A tryptophan on one of the target's helices is the landmark of this site, with an arginine-rich loop nearby. The target is an NTP-binding protein from Gammaproteobacteria, and the binder is a nanobody. All structures and binding changes here are computed, not measured.

Target: MTKRPERAPRTIALRGDLTAREVPGRYAESLAWRRANALPVAVDLAGVGRTDSSVLALLLEWQAWAHASGTAIEFHNPPAALKTFASLSAASPLLGWPEDTPASQG

Starting nanobody: QVKLEESGGGLVQAGGSLRLSCAASGSIDDNFAMGWFRQAPGKEREFVADISSFDGSTYYADSVKGRFTIYRDNYKNTVYLQMNSLKPEDTAVYYCNAEDLFTLEDYWGQGTQVTVSS

This is the structural model for those sequences.
Amino acid sequence: MTKRPERAPRTIALRGDLTAREVPGRYAESLAWRRANALPVAVDLAGVGRTDSSVLALLLEWQAWAHASGTAIEFHNPPAALKTFASLSAASPLLGWPEDTPASQG
Amino acid sequence: QVKLEESGGGLVQAGGSLRLSCAASGSIDDNFAMGWFRQAPGKEREFVADISSFDGSTYYADSVKGRFTIYRDNYKNTVYLQMNSLKPEDTAVYYCNAEDLFTLEDYWGQGTQVTVSS
């Protein structure tokens, strides 16, 4: 039994820069979720500053954990750059985001 | 470090009401849930209610739904538990809890006694 067995579903926020420099640390911290069998139901991205495509790998990994447990994580308020990375990688459906046109790269 | 200070416990007759308060200090941000657990003598600590610091979403244990309301004052980093229609089985020490939603670390207050008499 986890510390909060009847716990409310939780939404977390990511804040600040989230690039290849930060992603490994966030991943390492998130392993607590798997150990506790306590994945968030949603992740809010509105507070993310600079970002790069490594964030996509992080979010897809979290979604893979959720799918393996029979659930899904909602990813809210992605920055435009991240939506573009997801569109170019055909990952938008897995993250619950509308498909964007690749022309926004321009 | 997060520090929690509870208040508002006491003795109340069945059917009555009480409001608990929990003021948080330290490193509280959007990634915390604050709430309440309770522990009656000889029983395990059980979840009562919490509220997300991010979006204000609330969750209640089935035993208190419809009778208890959790809400917060973001300006003061204070969470309240309004307890209505109190029953003797609500008698317990009520602990304020803050959980870091990302790391899953828990912070606990000292507890405040709520006693509901028949």
């Amino acid at each position: 039994m986890t510390k909060r067995p009847e716990r409310a579903p939780r939404t977390i926020a990511l804040r600040g820069d989230l690039t290849a420099r930060e992603v490994p640390g966030r991943y390492a911290e998130s392993l607590a979720w798997r150990r506790a069998n306590a994945l968030p139901v949603a992740v809010d991205l509105a507070g993310v500053g600079r970002t790069d495509s490594s964030v996509l790998a992080l979010l897809l990994e979290w979604q893979a954990w959720a799918h393996a447990s029979g659930t899904a994580i909602e990813f809210h308020n992605p920055p435009a750059a991240l939506k573009t990375f997801a569109s170019l990688s055909a990952a938008s459906p897995l993250l619950g985001w509308p498909e964007d046109t690749p022309a926004s790269q321009g | 470090q997060v520090k929690l200070e509870e208040s508002g416990g006491g003795l109340v007759q069945a059917g009555g009401s009480l409001r608990l308060s929990c003021a948080a200090s330290g490193s509280i941000d959007d990634n915390f849930a604050m709430g309440w657990f309770r522990q009656a003598p000889g029983k395990e600590r059980e979840f009562v209610a919490d509220i997300s610091s991010f979006d204000g979403s609330t969750y209640y244990a089935d035993s208190v739904k419809g009778r208890f309301t959790i809400y917060r004052d973001n300006y003061k980093n204070t969470v309240y538990l309004q307890m209505n229609s109190l029953k003797p089985e609500d008698t317990a020490v009520y602990y304020c809890n803050a959980e870091d939603l990302f790391t899953l670390e828990d912070y606990w207050g000292q507890g405040t006694q709520v006693t509901v008499s028949s």

Numbering runs sequentially along each chain, not by an antibody scheme. Each step makes replacements in the reference, the best nanobody so far.

Q: Would you keep the Tyr59Arg/Thr103Tyr variant or drop it?

A: Either way; predicted binding hardly shifts, and the reference stays. In CDR2, Arg59 trades tyrosine's contacts with target Arg7, Ala8 and Pro9 for a hydrogen bond to the target's Glu6 backbone. In CDR3, Tyr103 hydrogen-bonds to target Glu29, whereas threonine only grazed target Ala32. Binder Phe102 loses some packing, so gains and losses may cancel.

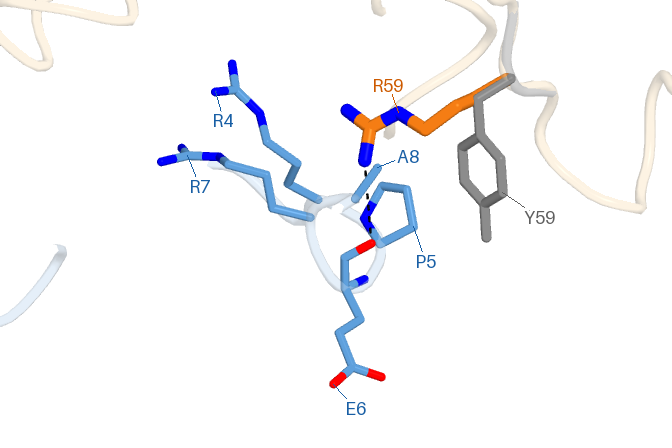
Tyr59Arg near target Glu6, Arg7 and Ala8, with the old binder laid onto the new pose (old side chain gray, new orange, target blue). In every panel, a dashed line is a polar contact in that particular model; the text counts only contacts that most of the models share.

Q: I need a binder at least as good as the reference. Does Glu99Tyr/Leu101Glu clear that bar?

A: Yes, the model has it surpassing the reference, which it replaces. In CDR3, Tyr99 gives up salt bridges to target Arg4 and Arg7 and lies against Arg4 instead. Glu101 keeps its backbone hydrogen bond to target Arg10 and bridges to Arg7, as binder Asp50 now does too. The arginines may suit this mix of ring and acids, though neither replacement is tested alone.

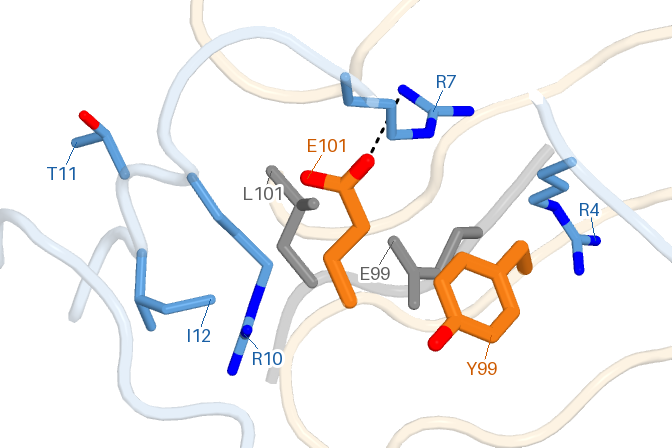
Glu99Tyr/Leu101Glu with target Arg4, Arg7 and Arg10.

Q: What does Phe54Arg/Phe102Asp do to affinity?

A: It sharply reduces predicted affinity, and the model cannot place the binder reliably. Phe54 in CDR2 rests on target Thr11 and Asp44, while Phe102 in CDR3 nestles among target Ile12, Leu14, Arg26, Glu29, Trp33 and Trp62. Charges probably make poor substitutes for these rings.

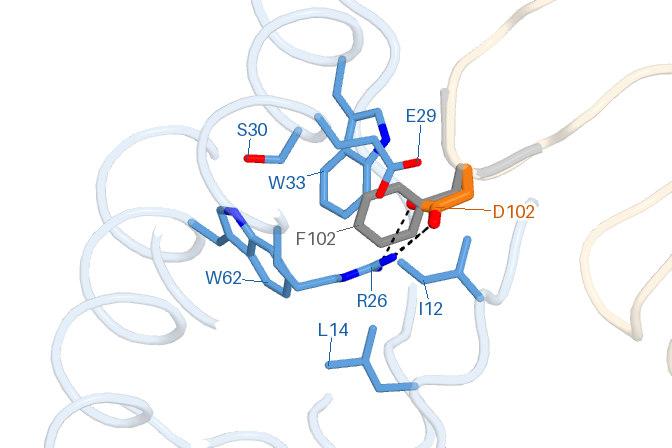
Phe102Asp among target Ile12, Leu14, Trp33 and Trp62.

Q: Does Phe102Asp alone improve binding, or is it a liability?

A: It is a large predicted liability, again with no dependable pose, so this replacement suffices to explain the previous result. Aspartate likely leaves the largely hydrophobic pocket unfilled and puts negative charge near target Glu29.

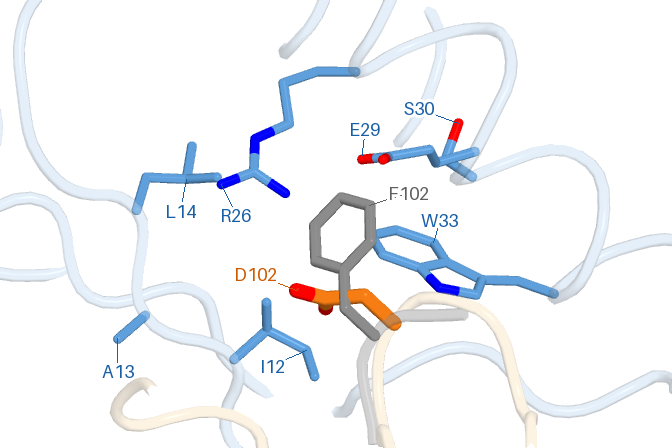
Phe102Asp laid onto the earlier pose, near target Ile12, Glu29 and Trp33.

Q: Would you keep or drop Glu101Ser?

A: Either would do; modelled binding is about the same, and Glu101 stays. Serine loses the salt bridge to target Arg7 and the packing against target Arg10, but retains the backbone hydrogen bond to Arg10. The glutamate's charge therefore seems dispensable.

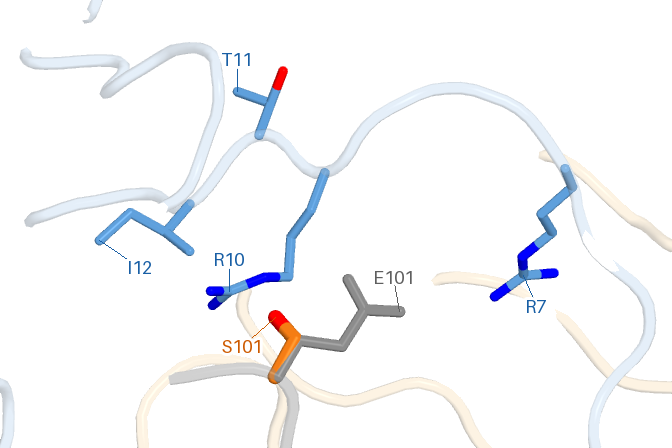
Glu101Ser beside target Arg7 and Arg10.

Q: Does Asp30Ser/Asp50Val/Glu101Ile/Phe102Tyr measure up to the reference?

A: No, it is predicted to fall far short, with no trustworthy pose. The variant removes the acids that pair with target Arg15 (Asp30, in CDR1) and target Arg7 (Asp50 and Glu101), and adds a hydroxyl to the pocket ring. Lost charge pairing is a plausible cause, but the four effects cannot be separated.

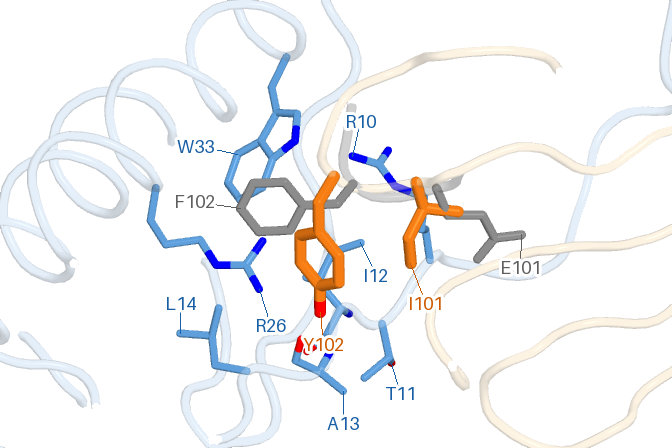
Glu101Ile/Phe102Tyr laid onto the earlier pose, near target Arg10, Ile12 and Trp33.

Q: How does Asp50Lys/Leu104Arg affect affinity?

A: Computed affinity drops steeply, and the binder's placement becomes uncertain. Asp50 pairs with target Arg7, and Leu104 in CDR3 leans on target Ala32 and Trp33. Both become positive beside an arginine-rich surface, which probably repels them.

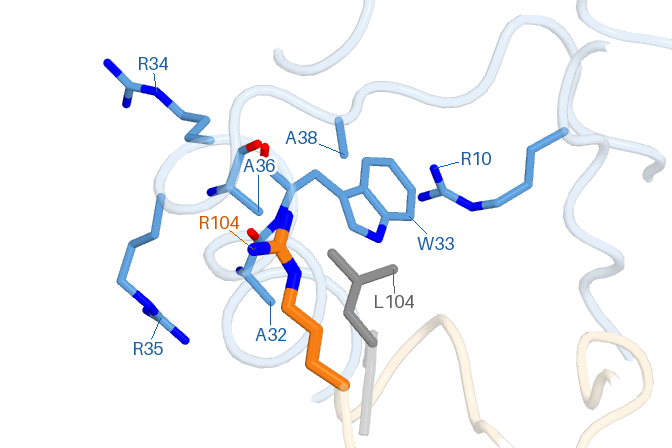
Leu104Arg laid onto the earlier pose, near target Arg10, Ala32 and Trp33.

Q: Is Asp30Asn/Asp50Pro/Asn97Asp/Tyr99Val a help or a liability?

A: A serious liability in the model, which finds no convincing arrangement. The acids facing target Arg15 and Arg7 disappear, and two CDR3 partners of target Arg4 change: the hydrogen-bonding Asn97 and the Tyr99 ring. Proline might also distort the binder's strand, but no single cause stands out.

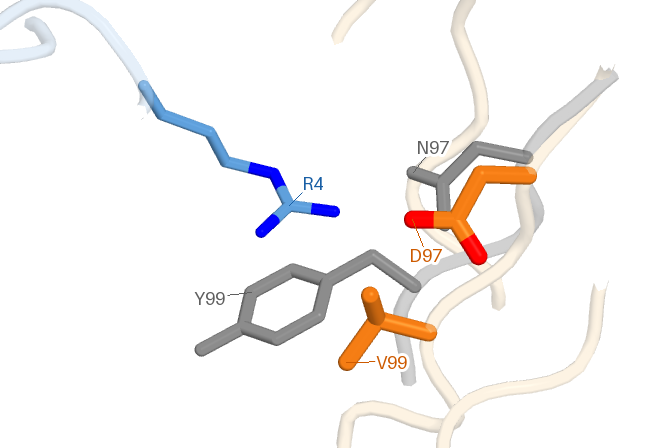
Asn97Asp/Tyr99Val laid onto the earlier pose, beside target Arg4.

Q: Should Asn31Thr/Tyr59Phe be kept or dropped?

A: Drop it; predicted binding suffers badly and the pose is unresolved. Asn31 in CDR1 hydrogen-bonds to the backbone of target Ala13, and Tyr59 to that of target Ala8. Threonine is shorter and phenylalanine lacks the hydroxyl, so both bonds may be lost.

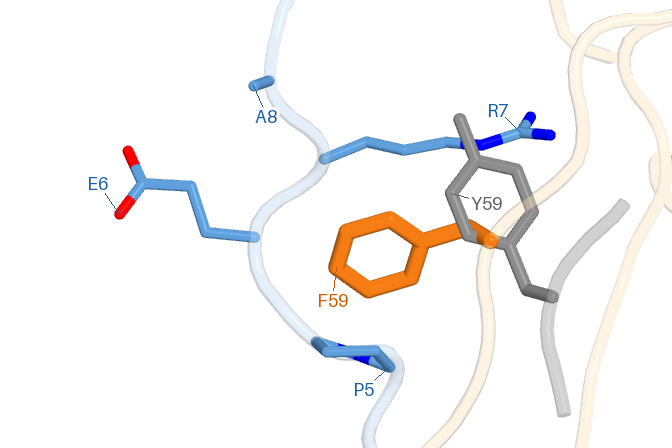
Tyr59Phe near target Arg7 and Ala8.

Q: Is Asp30Ser/Asn31Ile at least as good as the reference?

A: No, it is computed to be far weaker, without a settled pose. Serine cannot form the salt bridge to target Arg15, and isoleucine's side chain cannot hydrogen-bond to target Ala13. CDR1 seems to need polar contacts with this stretch of the target.

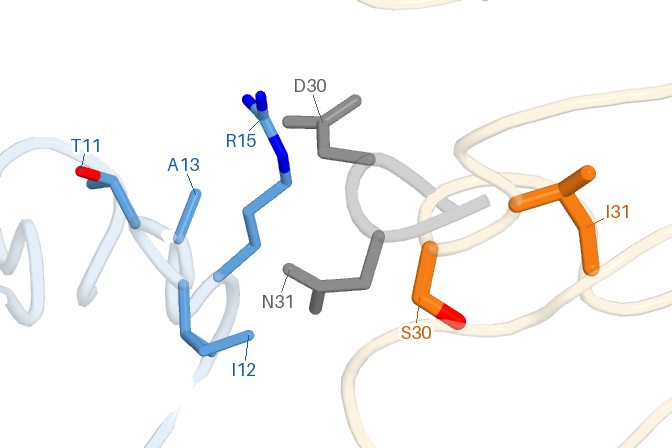
Asp30Ser/Asn31Ile facing target Ile12, Ala13 and Arg15.

Q: What happens to affinity with Asn31Asp/Glu101Leu?

A: It is predicted to fall a long way. Asp31 still bonds to the target's Ala13 backbone but loses contact with target Ile12. Leu101 holds target Arg10 but cannot bridge to Arg7, and binder Asp50 switches from target Arg7 to Arg4. Since serine is tolerated at 101, suspicion leans toward Asp31, though the contacts do not explain so large a loss.

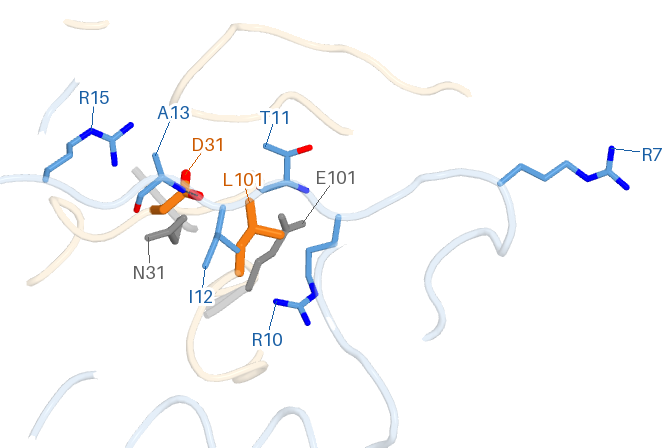
Asn31Asp/Glu101Leu with target Arg7, Arg10, Ile12 and Ala13.

Q: Does Phe54Leu/Asp106Lys help binding or hinder it?

A: It greatly hinders modelled binding, leaving no credible pose. Leucine offers target Thr11 and Asp44 less surface than the ring does. In CDR3, Lys106 turns a salt bridge with target Arg4 into likely repulsion. Either could contribute.

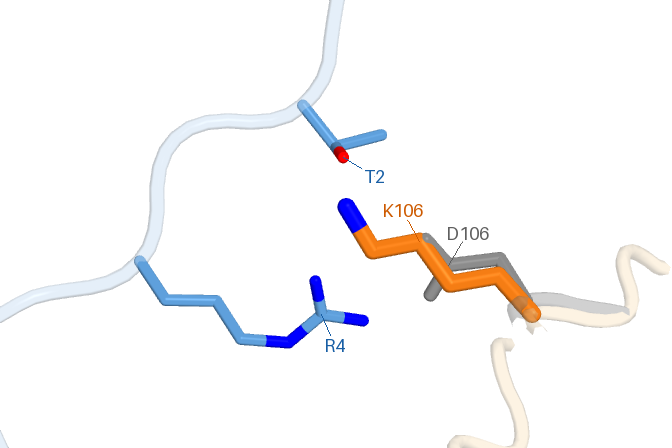
Asp106Lys laid onto the earlier pose, near target Thr2 and Arg4.

Q: Would you keep Phe102Tyr on its own, or drop it?

A: Keep it; predicted binding improves, making this the reference. The ring stays against target Ile12, Trp33 and Trp62, exchanges target Leu14 for Ser30, and gains a hydrogen bond to the target's Arg26 backbone. The hydroxyl probably accounts for the gain, which suggests that the earlier four-replacement variant containing it suffers from its other changes.

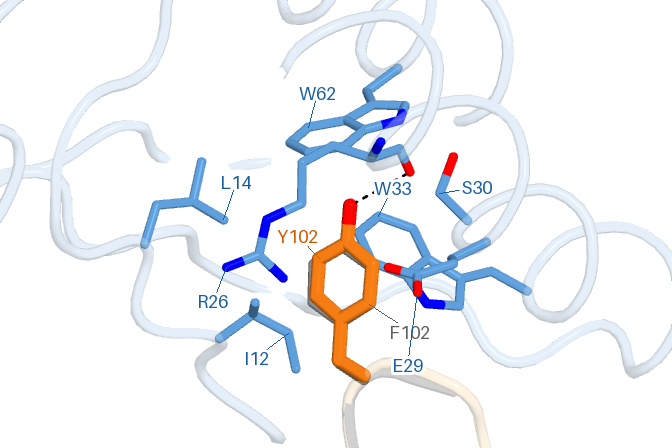
Phe102Tyr among target Ile12, Arg26, Ser30 and Trp33.

Q: Does Tyr102Phe/Asp106Glu clear the bar set by the reference?

A: No, it falls short in the prediction. Phe102 gives up the hydrogen bond to target Arg26, while the longer Glu106 misses the salt bridge to target Arg4 and only brushes target Met1. Undoing the previous gain could be enough, so glutamate's share is unclear.

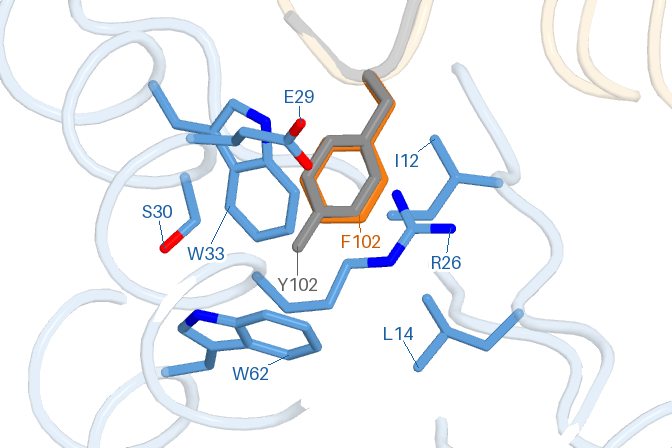
Tyr102Phe near target Leu14, Arg26 and Trp33.

Q: What does Ser52Asp/Tyr102Phe/Thr103Phe/Leu104Phe do to affinity?

A: It raises predicted affinity, and all four carry forward into the new reference. Phe104 trades target Ala32 for Arg10, Ala36 and Ala38 while keeping Trp33. Phe103 lies against target Glu29, as threonine did. Position 52 in CDR2 goes from grazing target Arg7 to no lasting contact, and Phe102 loses target Arg26 and Trp62. Broader aromatic cover of the helix may outweigh that loss, but no replacement can be credited alone.

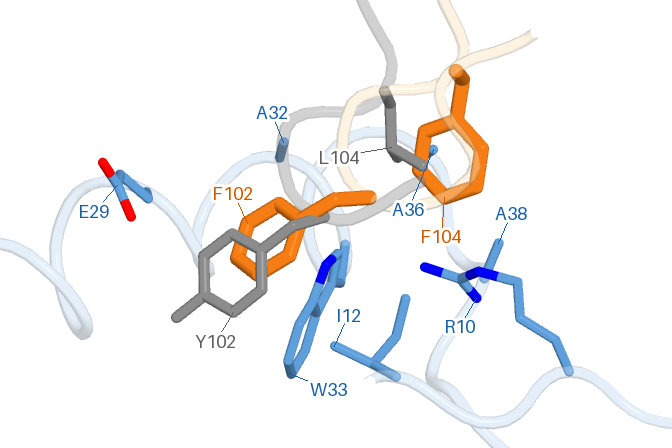
Tyr102Phe/Leu104Phe with target Arg10, Trp33, Ala36 and Ala38.

Q: Is Phe54Arg/Phe102Gln an improvement or a liability?

A: A major predicted liability, with no reliable pose. The rings against target Thr11, Ala13 and Asp44 (Phe54) and target Ile12 and Trp33 (Phe102) are both removed. Polar glutamine probably suits the pocket poorly, as aspartate does, though Arg54 may share the blame.

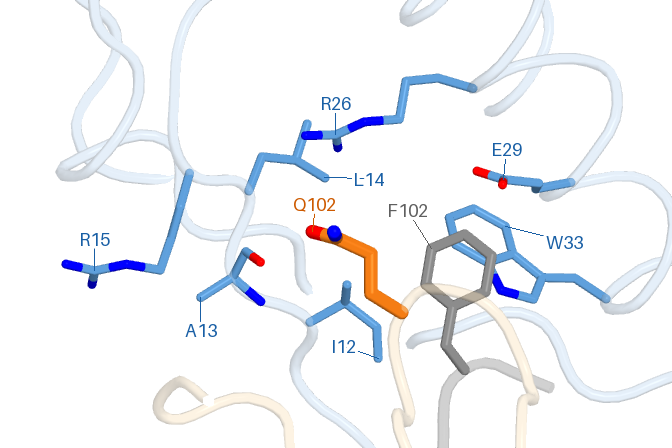
Phe54Arg/Phe102Gln, shown at position 102 near target Ile12, Glu29 and Trp33.

The best design overall carries Ser52Asp/Glu99Tyr/Leu101Glu/Thr103Phe/Leu104Phe. It is predicted to bind far better than the start, with moderate confidence in its interface.

Its sequence: QVKLEESGGGLVQAGGSLRLSCAASGSIDDNFAMGWFRQAPGKEREFVADIDSFDGSTYYADSVKGRFTIYRDNYKNTVYLQMNSLKPEDTAVYYCNAYDEFFFEDYWGQGTQVTVSS

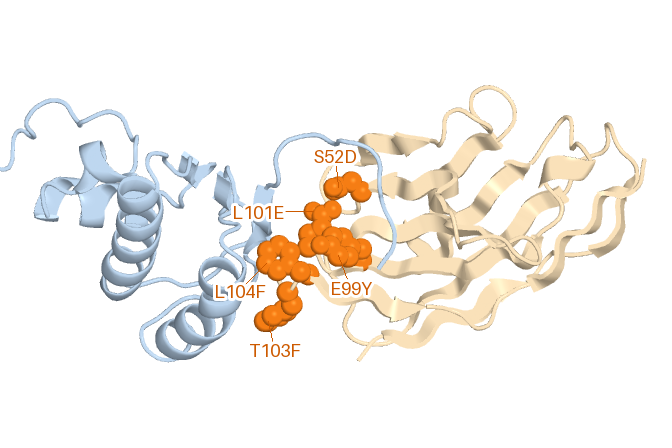
The whole final complex, target pale blue and binder pale orange, with side chains that differ from the start as orange spheres.

The predictions favor an aromatic ring at binder position 102, between target Ile12 and Trp33, with tyrosine ahead of phenylalanine when compared directly. Further rings at 103 and 104 appear to suit the helix. Facing the target's arginines, the favored designs keep Asp30 for Arg15, Asp50 for Arg7, and Asn97, Tyr99 and Asp106 for Arg4, while position 101 holds Arg10 through its backbone and accepts glutamate or serine. Asn31, Phe54 and Tyr59 also look worth preserving, although the evidence for them and for the aspartates comes only from combined replacements. The predictions discourage trading the ring at 102 for a non-aromatic polar side chain, stripping polar contacts from CDR1, and putting positive charge at 50, 104 or 106.